# Designing an antibody against an RbsD/FucU family protein

The target, an RbsD/FucU family protein from an uncultured Pseudoteredinibacter species: MLKKIPDIISPDLLYTLAQMGHGDDIAIVDANFPATSHAQKLIRADASNSDQLLSAILQLMPIDDFSSDSLRVMAMANGELPTIAQDFSRICHFAEDREVLPHGLSRQDFYQQAKNAFCIVATSERRLYANCLIRKGVVPPGSTHS

The starting antibody Fv: VH: QVQLQESGAEVMKPGASVKISCKATGYISYFQIIEWVKQRPGHGLEWIGEIQIAADKAYYNEKFKGKATFTADTSSNTAYMQLSSLTSEDSAVYYCARHESEDYYWGQGTTLTVSS VL: DIELTQSPATLSVTPGDSVSLSCRASQSVLNYLHWYQQKSHESPRLLIKYASQRDSGIPSRFSGSGSGTDFTLSINSVETEDFGMYFCQQDLSGPITFGGGTKLEIK

Structure prediction before any mutation:
Amino acid sequence: MLKKIPDIISPDLLYTLAQMGHGDDIAIVDANFPATSHAQKLIRADASNSDQLLSAILQLMPIDDFSSDSLRVMAMANGELPTIAQDFSRICHFAEDREVLPHGLSRQDFYQQAKNAFCIVATSERRLYANCLIRKGVVPPGSTHS
Amino acid sequence: QVQLQESGAEVMKPGASVKISCKATGYISYFQIIEWVKQRPGHGLEWIGEIQIAADKAYYNEKFKGKATFTADTSSNTAYMQLSSLTSEDSAVYYCARHESEDYYWGQGTTLTVSS
Amino acid sequence: DIELTQSPATLSVTPGDSVSLSCRASQSVLNYLHWYQQKSHESPRLLIKYASQRDSGIPSRFSGSGSGTDFTLSINSVETEDFGMYFCQQDLSGPITFGGGTKLEIK
């Protein structure tokens, strides 16, 4: 185990986060998501819920602040956002010290964007529609981490 | 099912400080946020701010910066709000509330009376 | 800050009447709009979450509708226990804000 690194961050996930550049996407997906067929790079986090894993990742990975859709979530069939989307948004808010509002995608658009993500992290999350895409940002020069 | 238990009613003099507690019991998610809300008689509800218990990290409504201070005790899953430099305008019922994606819970309220 | 405007401020009805309460947001809150009932000397009780979802144990005479900026709480056949205050609340964007309330009272 490493100091300052959340225990649920596997070595492979840590390496992947370090490889990602500004603007690269990571998808965090629930147990029902077709992760194997859609991933360019697949990491399995089978002992984790999606909100827990997102919180851990965001201790390490900054979120892009140049676009309004840095947090994307899967909309339900009726077009409404799932209740977990608010949890994702609040986790991002606390990690970034600013509001990060969820942007809803249709299931098909989410699948398409996940296929283009740098990495898909498959979790054991049982809640439906518990999927998000996060765009990596930058750490400003000379900043202290907060 | 989550339940929120607040500390009991307080009667305080102007200029004092008071600390109100909010203990969460039942199912506890990894990412727990406690909201604090003020309700004065004849007034609406005002959001004071929120704290994530596990991270001990808080955000305040600008109107309450300097008035309210949030802390948390992760081991007892308890959030605290301290109100400083009390005035009669601080007399209100103070609620803690927990927002979860599936459920919303409110404490029973803590009545604070500030009088000479 | 997102302002929530509730109307009417007071609604006087006879038990058995059907009523609608309005909440209008100053900008879109998507479906992050919730409705509460508060009786005298009690804490708020959640009725409707995410604009249209009844909370557990809430009678089917309560329903919510709307999205974006315009929301409605409907009560079919008001019962005597329904009299009290009703608030809407948004939590899409901070600060979290509440409407000024609608008092539902017996005619």

The site centers on a target helix bearing Thr83, Gln86, Asp87, Arg90 and Phe94, with neighboring loops and a second helix around Gln52. Numbering runs sequentially along each chain. All structures and binding outcomes here are computed, not measured. Each trial is compared with the baseline, the best design so far.

## Trial 1

Should I expect light-chain leucine 92 to arginine to change predicted binding?

Result: Yes, much for the worse. Leu92 in CDR-L3 packs against target Leu101, whereas the mutant yields no reliable complex. A charge probably suits this nonpolar spot poorly.

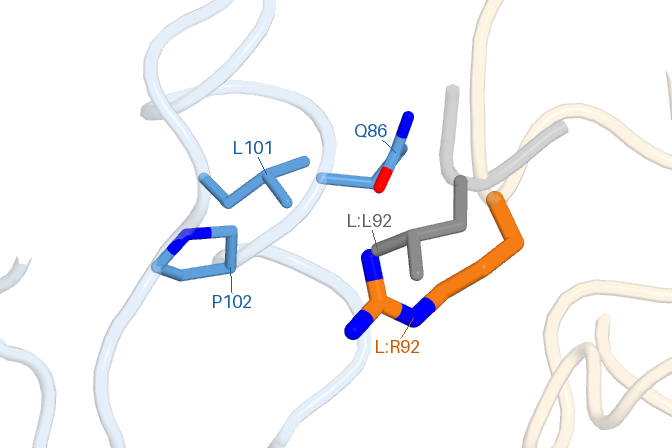
Light-chain leucine 92 (old side chain, gray) to arginine (new, orange), with target Leu101 and Pro102 (blue). Dashes in these pictures mark polar contacts in a single prediction; some don't hold up in repeat predictions, and the text doesn't count them.

## Trial 2

What is the expected binding outcome of light-chain tyrosine 50 to methionine?

Result: Probably diminished binding. Tyr50 in CDR-L2 rests on target Thr83 and hydrogen-bonds to Gln86. Methionine lacks both ring and hydroxyl, which may matter, but the mutant's placement is uncertain.

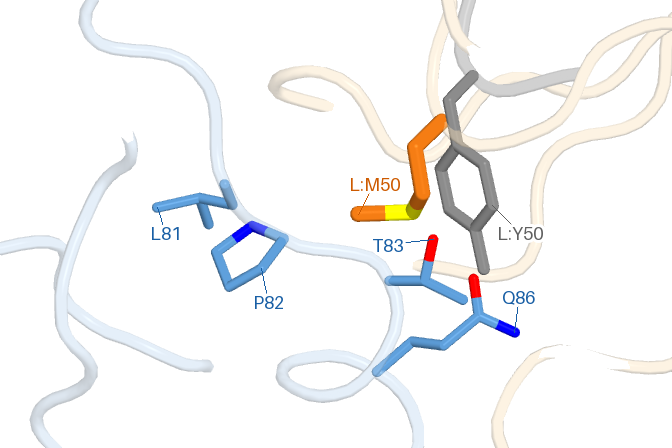
Light-chain tyrosine 50 to methionine, with target Thr83 and Gln86.

## Trial 3

Would light-chain tyrosine 32 to phenylalanine be predicted to mature affinity?

Result: Yes, and it becomes the baseline. This CDR-L1 ring keeps target Gln86 and Pro102 and adds Leu81 and Ala85. Dropping the hydroxyl seems to let it settle among nonpolar neighbors.

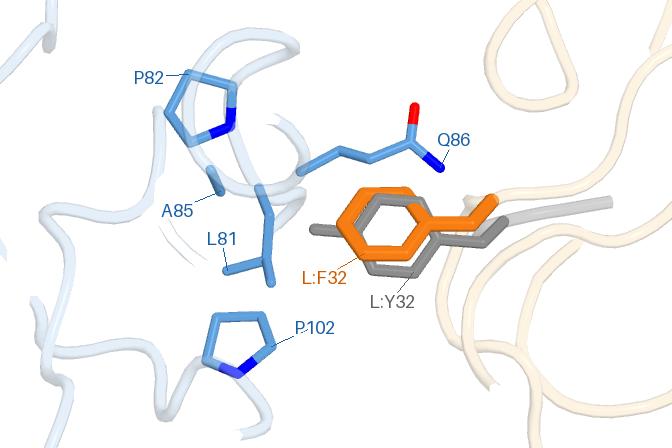
Light-chain tyrosine 32 to phenylalanine, with target Leu81, Ala85, Gln86 and Pro102.

## Trial 4

Should I expect heavy-chain glutamine 52 to phenylalanine and glutamate 102 to histidine, with light-chain glutamine 53 to threonine and aspartate 91 to tyrosine, to change predicted binding?

Result: Yes, sharply for the worse. The heavy-chain replacements still touch target Phe94 and Thr83, respectively, while light-chain Thr53 loses a marginal contact. Light-chain Tyr91 gives up a side-chain hydrogen bond to target Gln86 but gains one to Arg90. Crowding is possible, though the contacts identify no culprit.

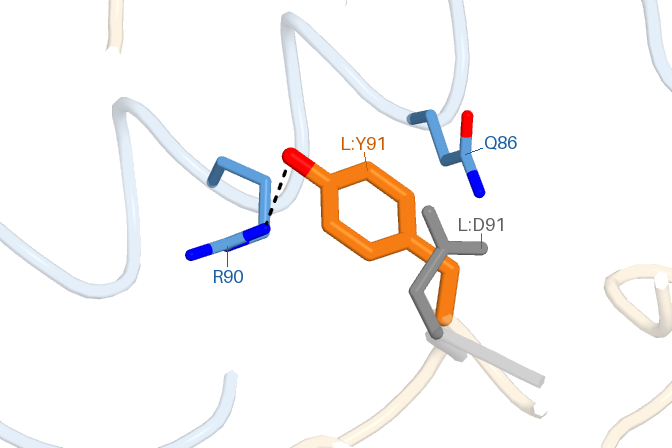
Light-chain aspartate 91 to tyrosine, with target Gln86 and Arg90.

## Trial 5

What is the expected binding outcome of heavy-chain isoleucine 33 to leucine, tyrosine 59 to glutamate and serine 101 to tyrosine, with light-chain serine 93 to leucine?

Result: Probably much weaker binding. Heavy-chain Leu33 preserves its packing, but the other mutations remove hydrogen bonds to target Asp97, Asp87 and Glu99, respectively. New contacts, including heavy-chain Tyr101 against target Ile84 and Arg127, apparently cannot compensate.

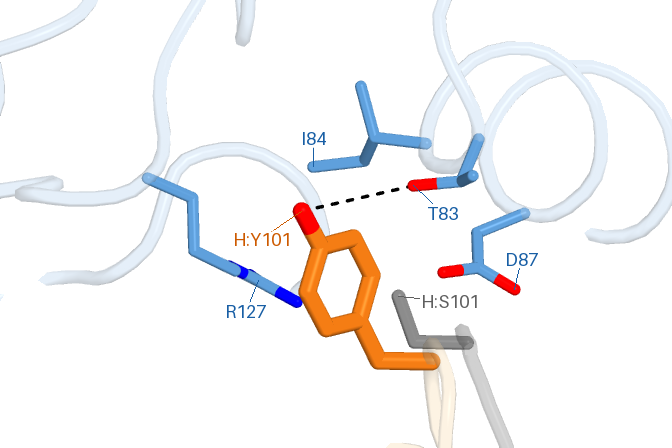
Heavy-chain serine 101 to tyrosine, with target Thr83, Ile84, Asp87 and Arg127.

## Trial 6

Would heavy-chain phenylalanine 31 to leucine, isoleucine 33 to valine and glutamine 52 to asparagine, with light-chain leucine 30 to arginine, be predicted to mature affinity?

Result: No, they erode it. Heavy-chain Leu31 loses the ring's packing on target Arg90, Ile91 and Phe94. Val33 also loses Arg90, while Asn52 keeps Phe94. Light-chain Arg30 gains packing on target Leu81, but shrinking three side chains together may leave the helix underpacked.

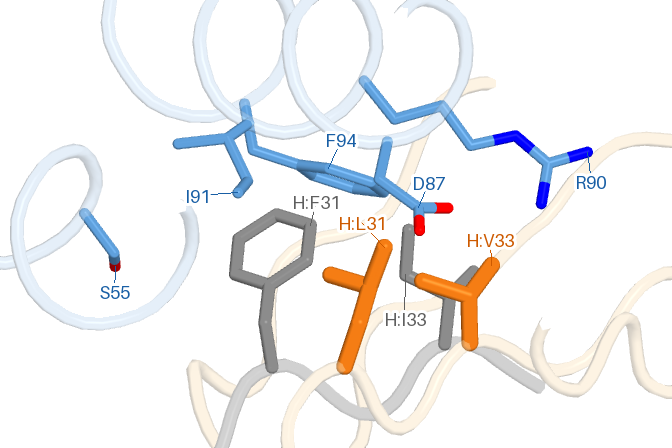
Heavy-chain phenylalanine 31 to leucine and isoleucine 33 to valine, with target Arg90, Ile91 and Phe94.

## Trial 7

Should I expect heavy-chain glutamine 52 to leucine and light-chain leucine 30 to tyrosine to change predicted binding?

Result: Yes, much for the better, and both enter the baseline. Leu52 in CDR-H2 gives target Phe94 a nonpolar partner. Tyr30 in CDR-L1 packs on target Leu81, which leucine only grazed. Elsewhere, heavy-chain Tyr30 gains contact with target Asp51, while light-chain Phe32 loses some packing. Either mutation could be responsible.

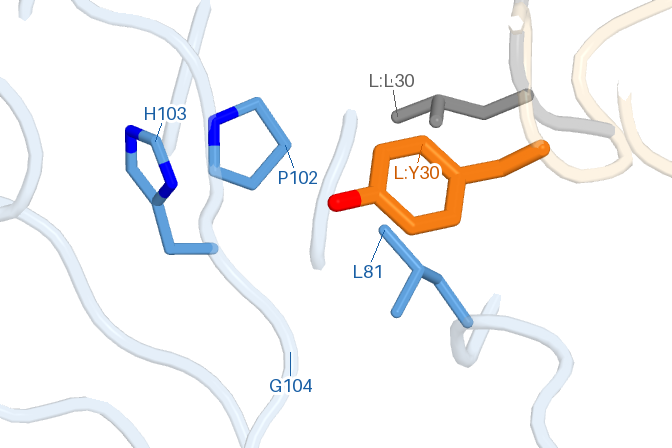
Light-chain leucine 30 to tyrosine, with target Leu81 and Pro102.

## Trial 8

What is the expected binding outcome of heavy-chain tyrosine 30 to isoleucine, with light-chain asparagine 31 to valine, phenylalanine 32 to glycine and tyrosine 50 to aspartate?

Result: Probably greatly diminished binding, with no dependable placement. The original heavy-chain residue engages target Asp51 and Gln52, and the light-chain trio covers Glu80, Leu81, Thr83 and Gln86. Removing three rings at once plausibly strips away too much support.

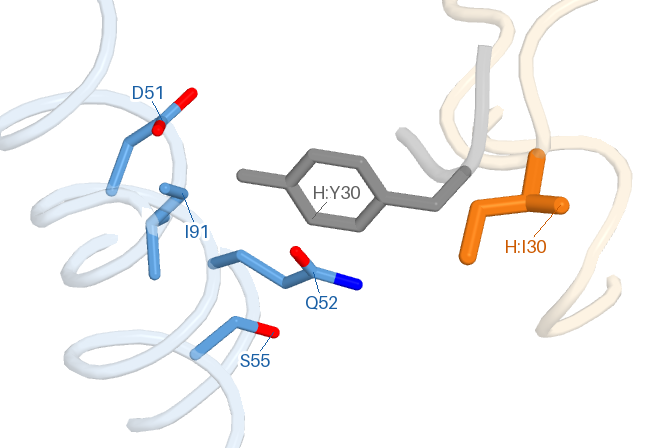
Heavy-chain tyrosine 30 to isoleucine, overlaid on the baseline pose, with target Asp51 and Gln52.

## Trial 9

Would heavy-chain tyrosine 59 to glycine and light-chain tyrosine 30 to phenylalanine be predicted to mature affinity?

Result: No, they erode it severely. Light-chain Phe30 still packs on target Leu81. Gly59 in CDR-H2, however, loses packing on target His93, Phe94 and Asp97 and the hydrogen bond to Asp97, making it the likelier cause.

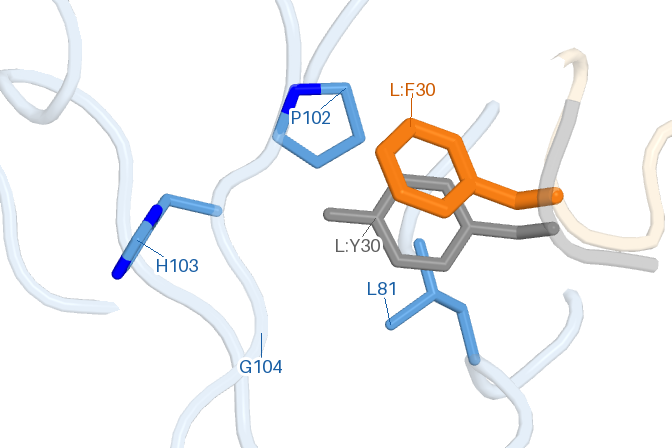
Light-chain tyrosine 30 to phenylalanine, with target Leu81 and Pro102.

## Trial 10

Should I expect heavy-chain serine 101 to phenylalanine to change predicted binding?

Result: Yes, for the worse. Ser101 in CDR-H3 hydrogen-bonds to target Asp87, while phenylalanine lies against Arg127 instead. Like tyrosine earlier, it may be too bulky to sit close to Asp87.

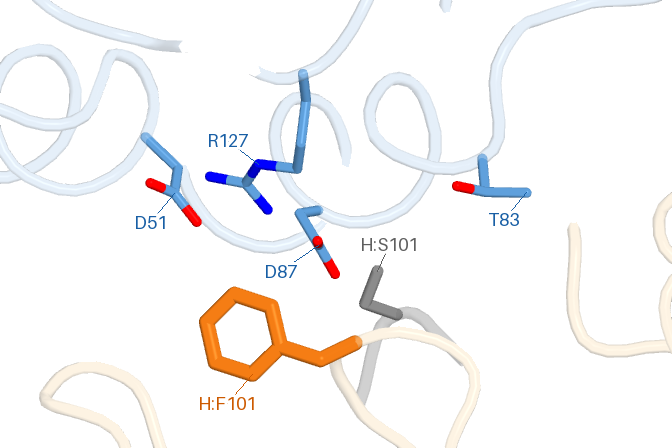
Heavy-chain serine 101 to phenylalanine, with target Asp87 and Arg127.

## Trial 11

What is the expected binding outcome of heavy-chain tyrosine 30 to phenylalanine, histidine 99 to methionine and glutamate 102 to aspartate, with light-chain aspartate 91 to threonine?

Result: Probably improved binding, so all four join the baseline. Heavy-chain Phe30 gives up hydrogen bonds but extends its packing from target Asp51 and Gln52 to Ser55. In CDR-H3, Met99 bonds to target Gln86 and Arg90 through its backbone, and Asp102 largely withdraws from Thr83. Light-chain Thr91 retains a hydrogen bond to target Gln86. Burying fewer polar groups may help, but no mutation is isolated.

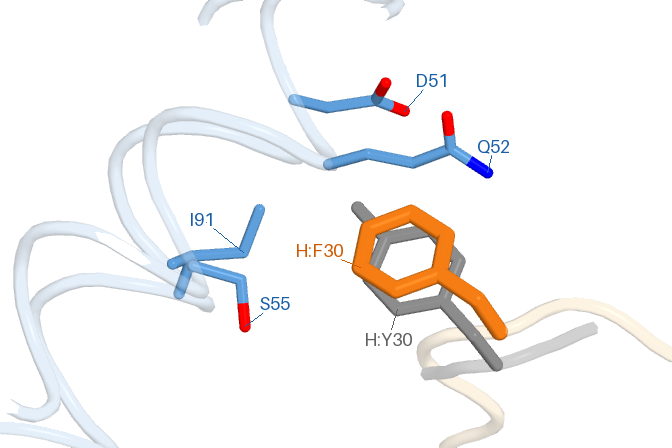
Heavy-chain tyrosine 30 to phenylalanine, with target Asp51, Gln52 and Ser55.

## Trial 12

Would heavy-chain phenylalanine 31 to leucine and serine 101 to alanine be predicted to mature affinity?

Result: No, affinity stays about flat, and the baseline stands. Leu31 trades target Arg90 and Phe94 for Asp87 while keeping Ile91. Ala101 loses only its side-chain hydrogen bond to target Asp87. Leucine at heavy-chain 31 thus seems tolerable here, despite its presence in trial 6.

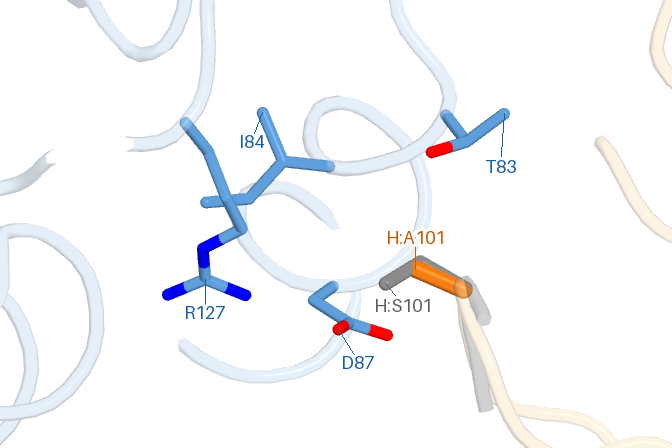
Heavy-chain serine 101 to alanine, with target Thr83 and Asp87.

## Trial 13

Should I expect heavy-chain serine 101 to alanine alone to change predicted binding?

Result: No, binding remains about the same, and serine stays. Alanine keeps the packing on target Thr83 and the backbone hydrogen bond to Asp87. Small size appears to matter more than the hydroxyl.

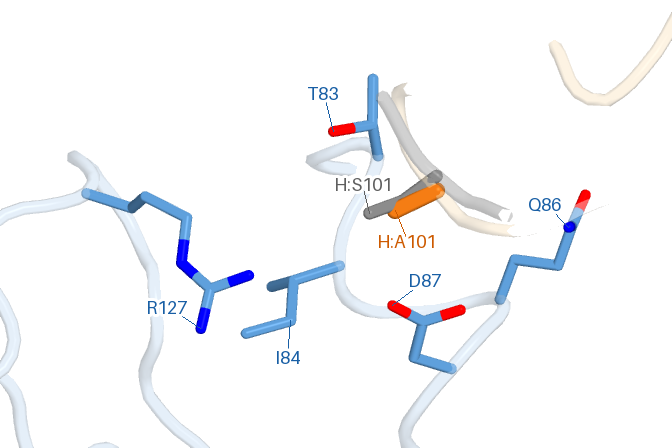
Heavy-chain serine 101 to alanine, with target Thr83, Gln86 and Asp87.

## Trial 14

What is the expected binding outcome of heavy-chain glutamate 100 to threonine and light-chain glycine 94 to leucine?

Result: Probably unchanged binding, and neither is kept. Heavy-chain position 100 only brushes the target either way. Light-chain Leu94 retains the backbone bond to target Glu99 and adds packing on His93, perhaps offset by heavy-chain Ile33 and Met99 losing target Arg90.

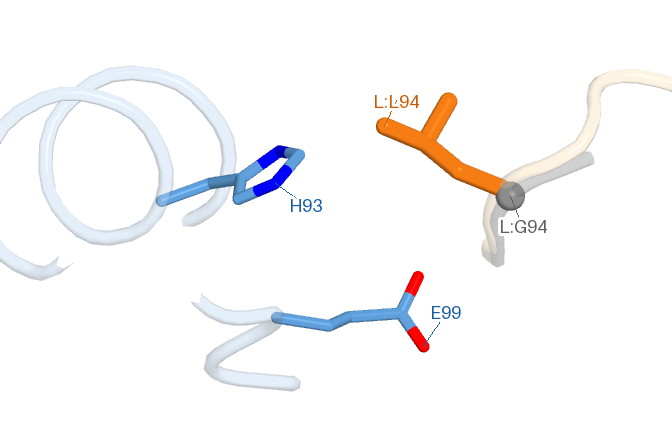
Light-chain glycine 94 to leucine, with target His93 and Glu99.

## Trial 15

Would light-chain leucine 92 to phenylalanine be predicted to mature affinity?

Result: No, affinity stays roughly level, and leucine remains. The ring keeps target Pro102 and adds Leu101. This tolerance suggests that arginine's problem in trial 1 is charge rather than size.

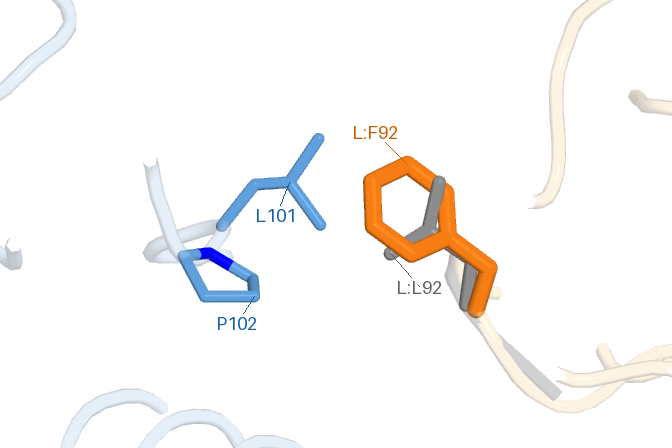
Light-chain leucine 92 to phenylalanine, with target Leu101 and Pro102.

## Trial 16

Should I expect heavy-chain phenylalanine 30 to tyrosine, phenylalanine 31 to tyrosine and lysine 57 to tryptophan, with light-chain asparagine 31 to arginine, to change predicted binding?

Result: Yes, greatly for the worse. Heavy-chain Tyr30 keeps only target Gln52, and Tyr31 leaves the central helix for Asp51 and Gln52. Heavy-chain Trp57 finds new packing but forfeits the salt bridge to target Asp97 and the bond to Phe94's backbone, and heavy-chain Tyr59 loses Asp97 too. Light-chain Arg31 preserves its contacts, so the heavy-chain changes look more likely to be responsible.

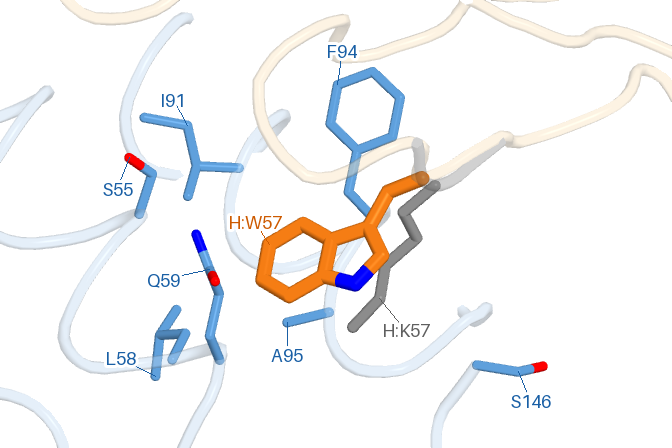
Heavy-chain lysine 57 to tryptophan, with the baseline overlaid on the new pose, beside target Leu58, Gln59, Phe94 and Ala95.

## What this target wants

The best design combines trials 3, 7 and 11 and is predicted to bind far better than the start: VH: QVQLQESGAEVMKPGASVKISCKATGYISFFQIIEWVKQRPGHGLEWIGEILIAADKAYYNEKFKGKATFTADTSSNTAYMQLSSLTSEDSAVYYCARMESDDYYWGQGTTLTVSS VL: DIELTQSPATLSVTPGDSVSLSCRASQSVYNFLHWYQQKSHESPRLLIKYASQRDSGIPSRFSGSGSGTDFTLSINSVETEDFGMYFCQQTLSGPITFGGGTKLEIK

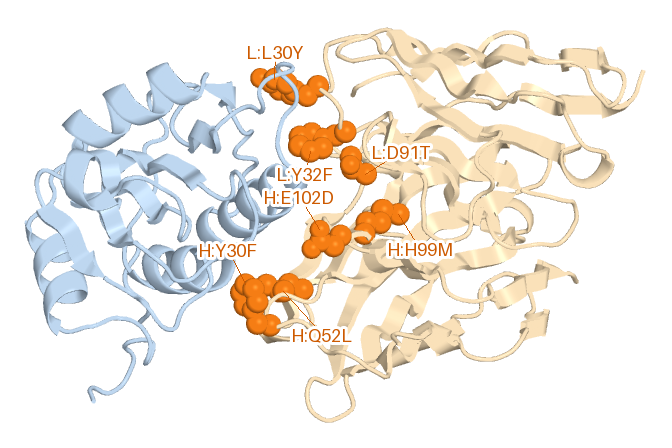
The final complex, with the target pale blue, the antibody pale orange and side chains differing from the start as orange spheres.

The predictions favor nonpolar heavy-chain residues at 31, 33 and 52 around target Ile91 and Phe94, with heavy-chain Phe30 against the second helix. On the light chain, they favor Tyr30 and Phe32 over target Leu81, and leucine or phenylalanine at 92 beside Pro102.

Polar partners complete the modelled interface. Heavy-chain Glu35 and Glu50, never varied, pair with target Arg90, and heavy-chain Lys57 and Tyr59 hold Asp97. Light-chain Tyr50 and Thr91 hydrogen-bond to target Gln86, and light-chain Ser93 to Glu99.

The predictions favor keeping heavy-chain 101 small and avoiding arginine at light-chain 92 or methionine at light-chain 50. They also discourage removing several rings together or giving up the bonds to target Asp97, although that evidence comes only from combined mutations.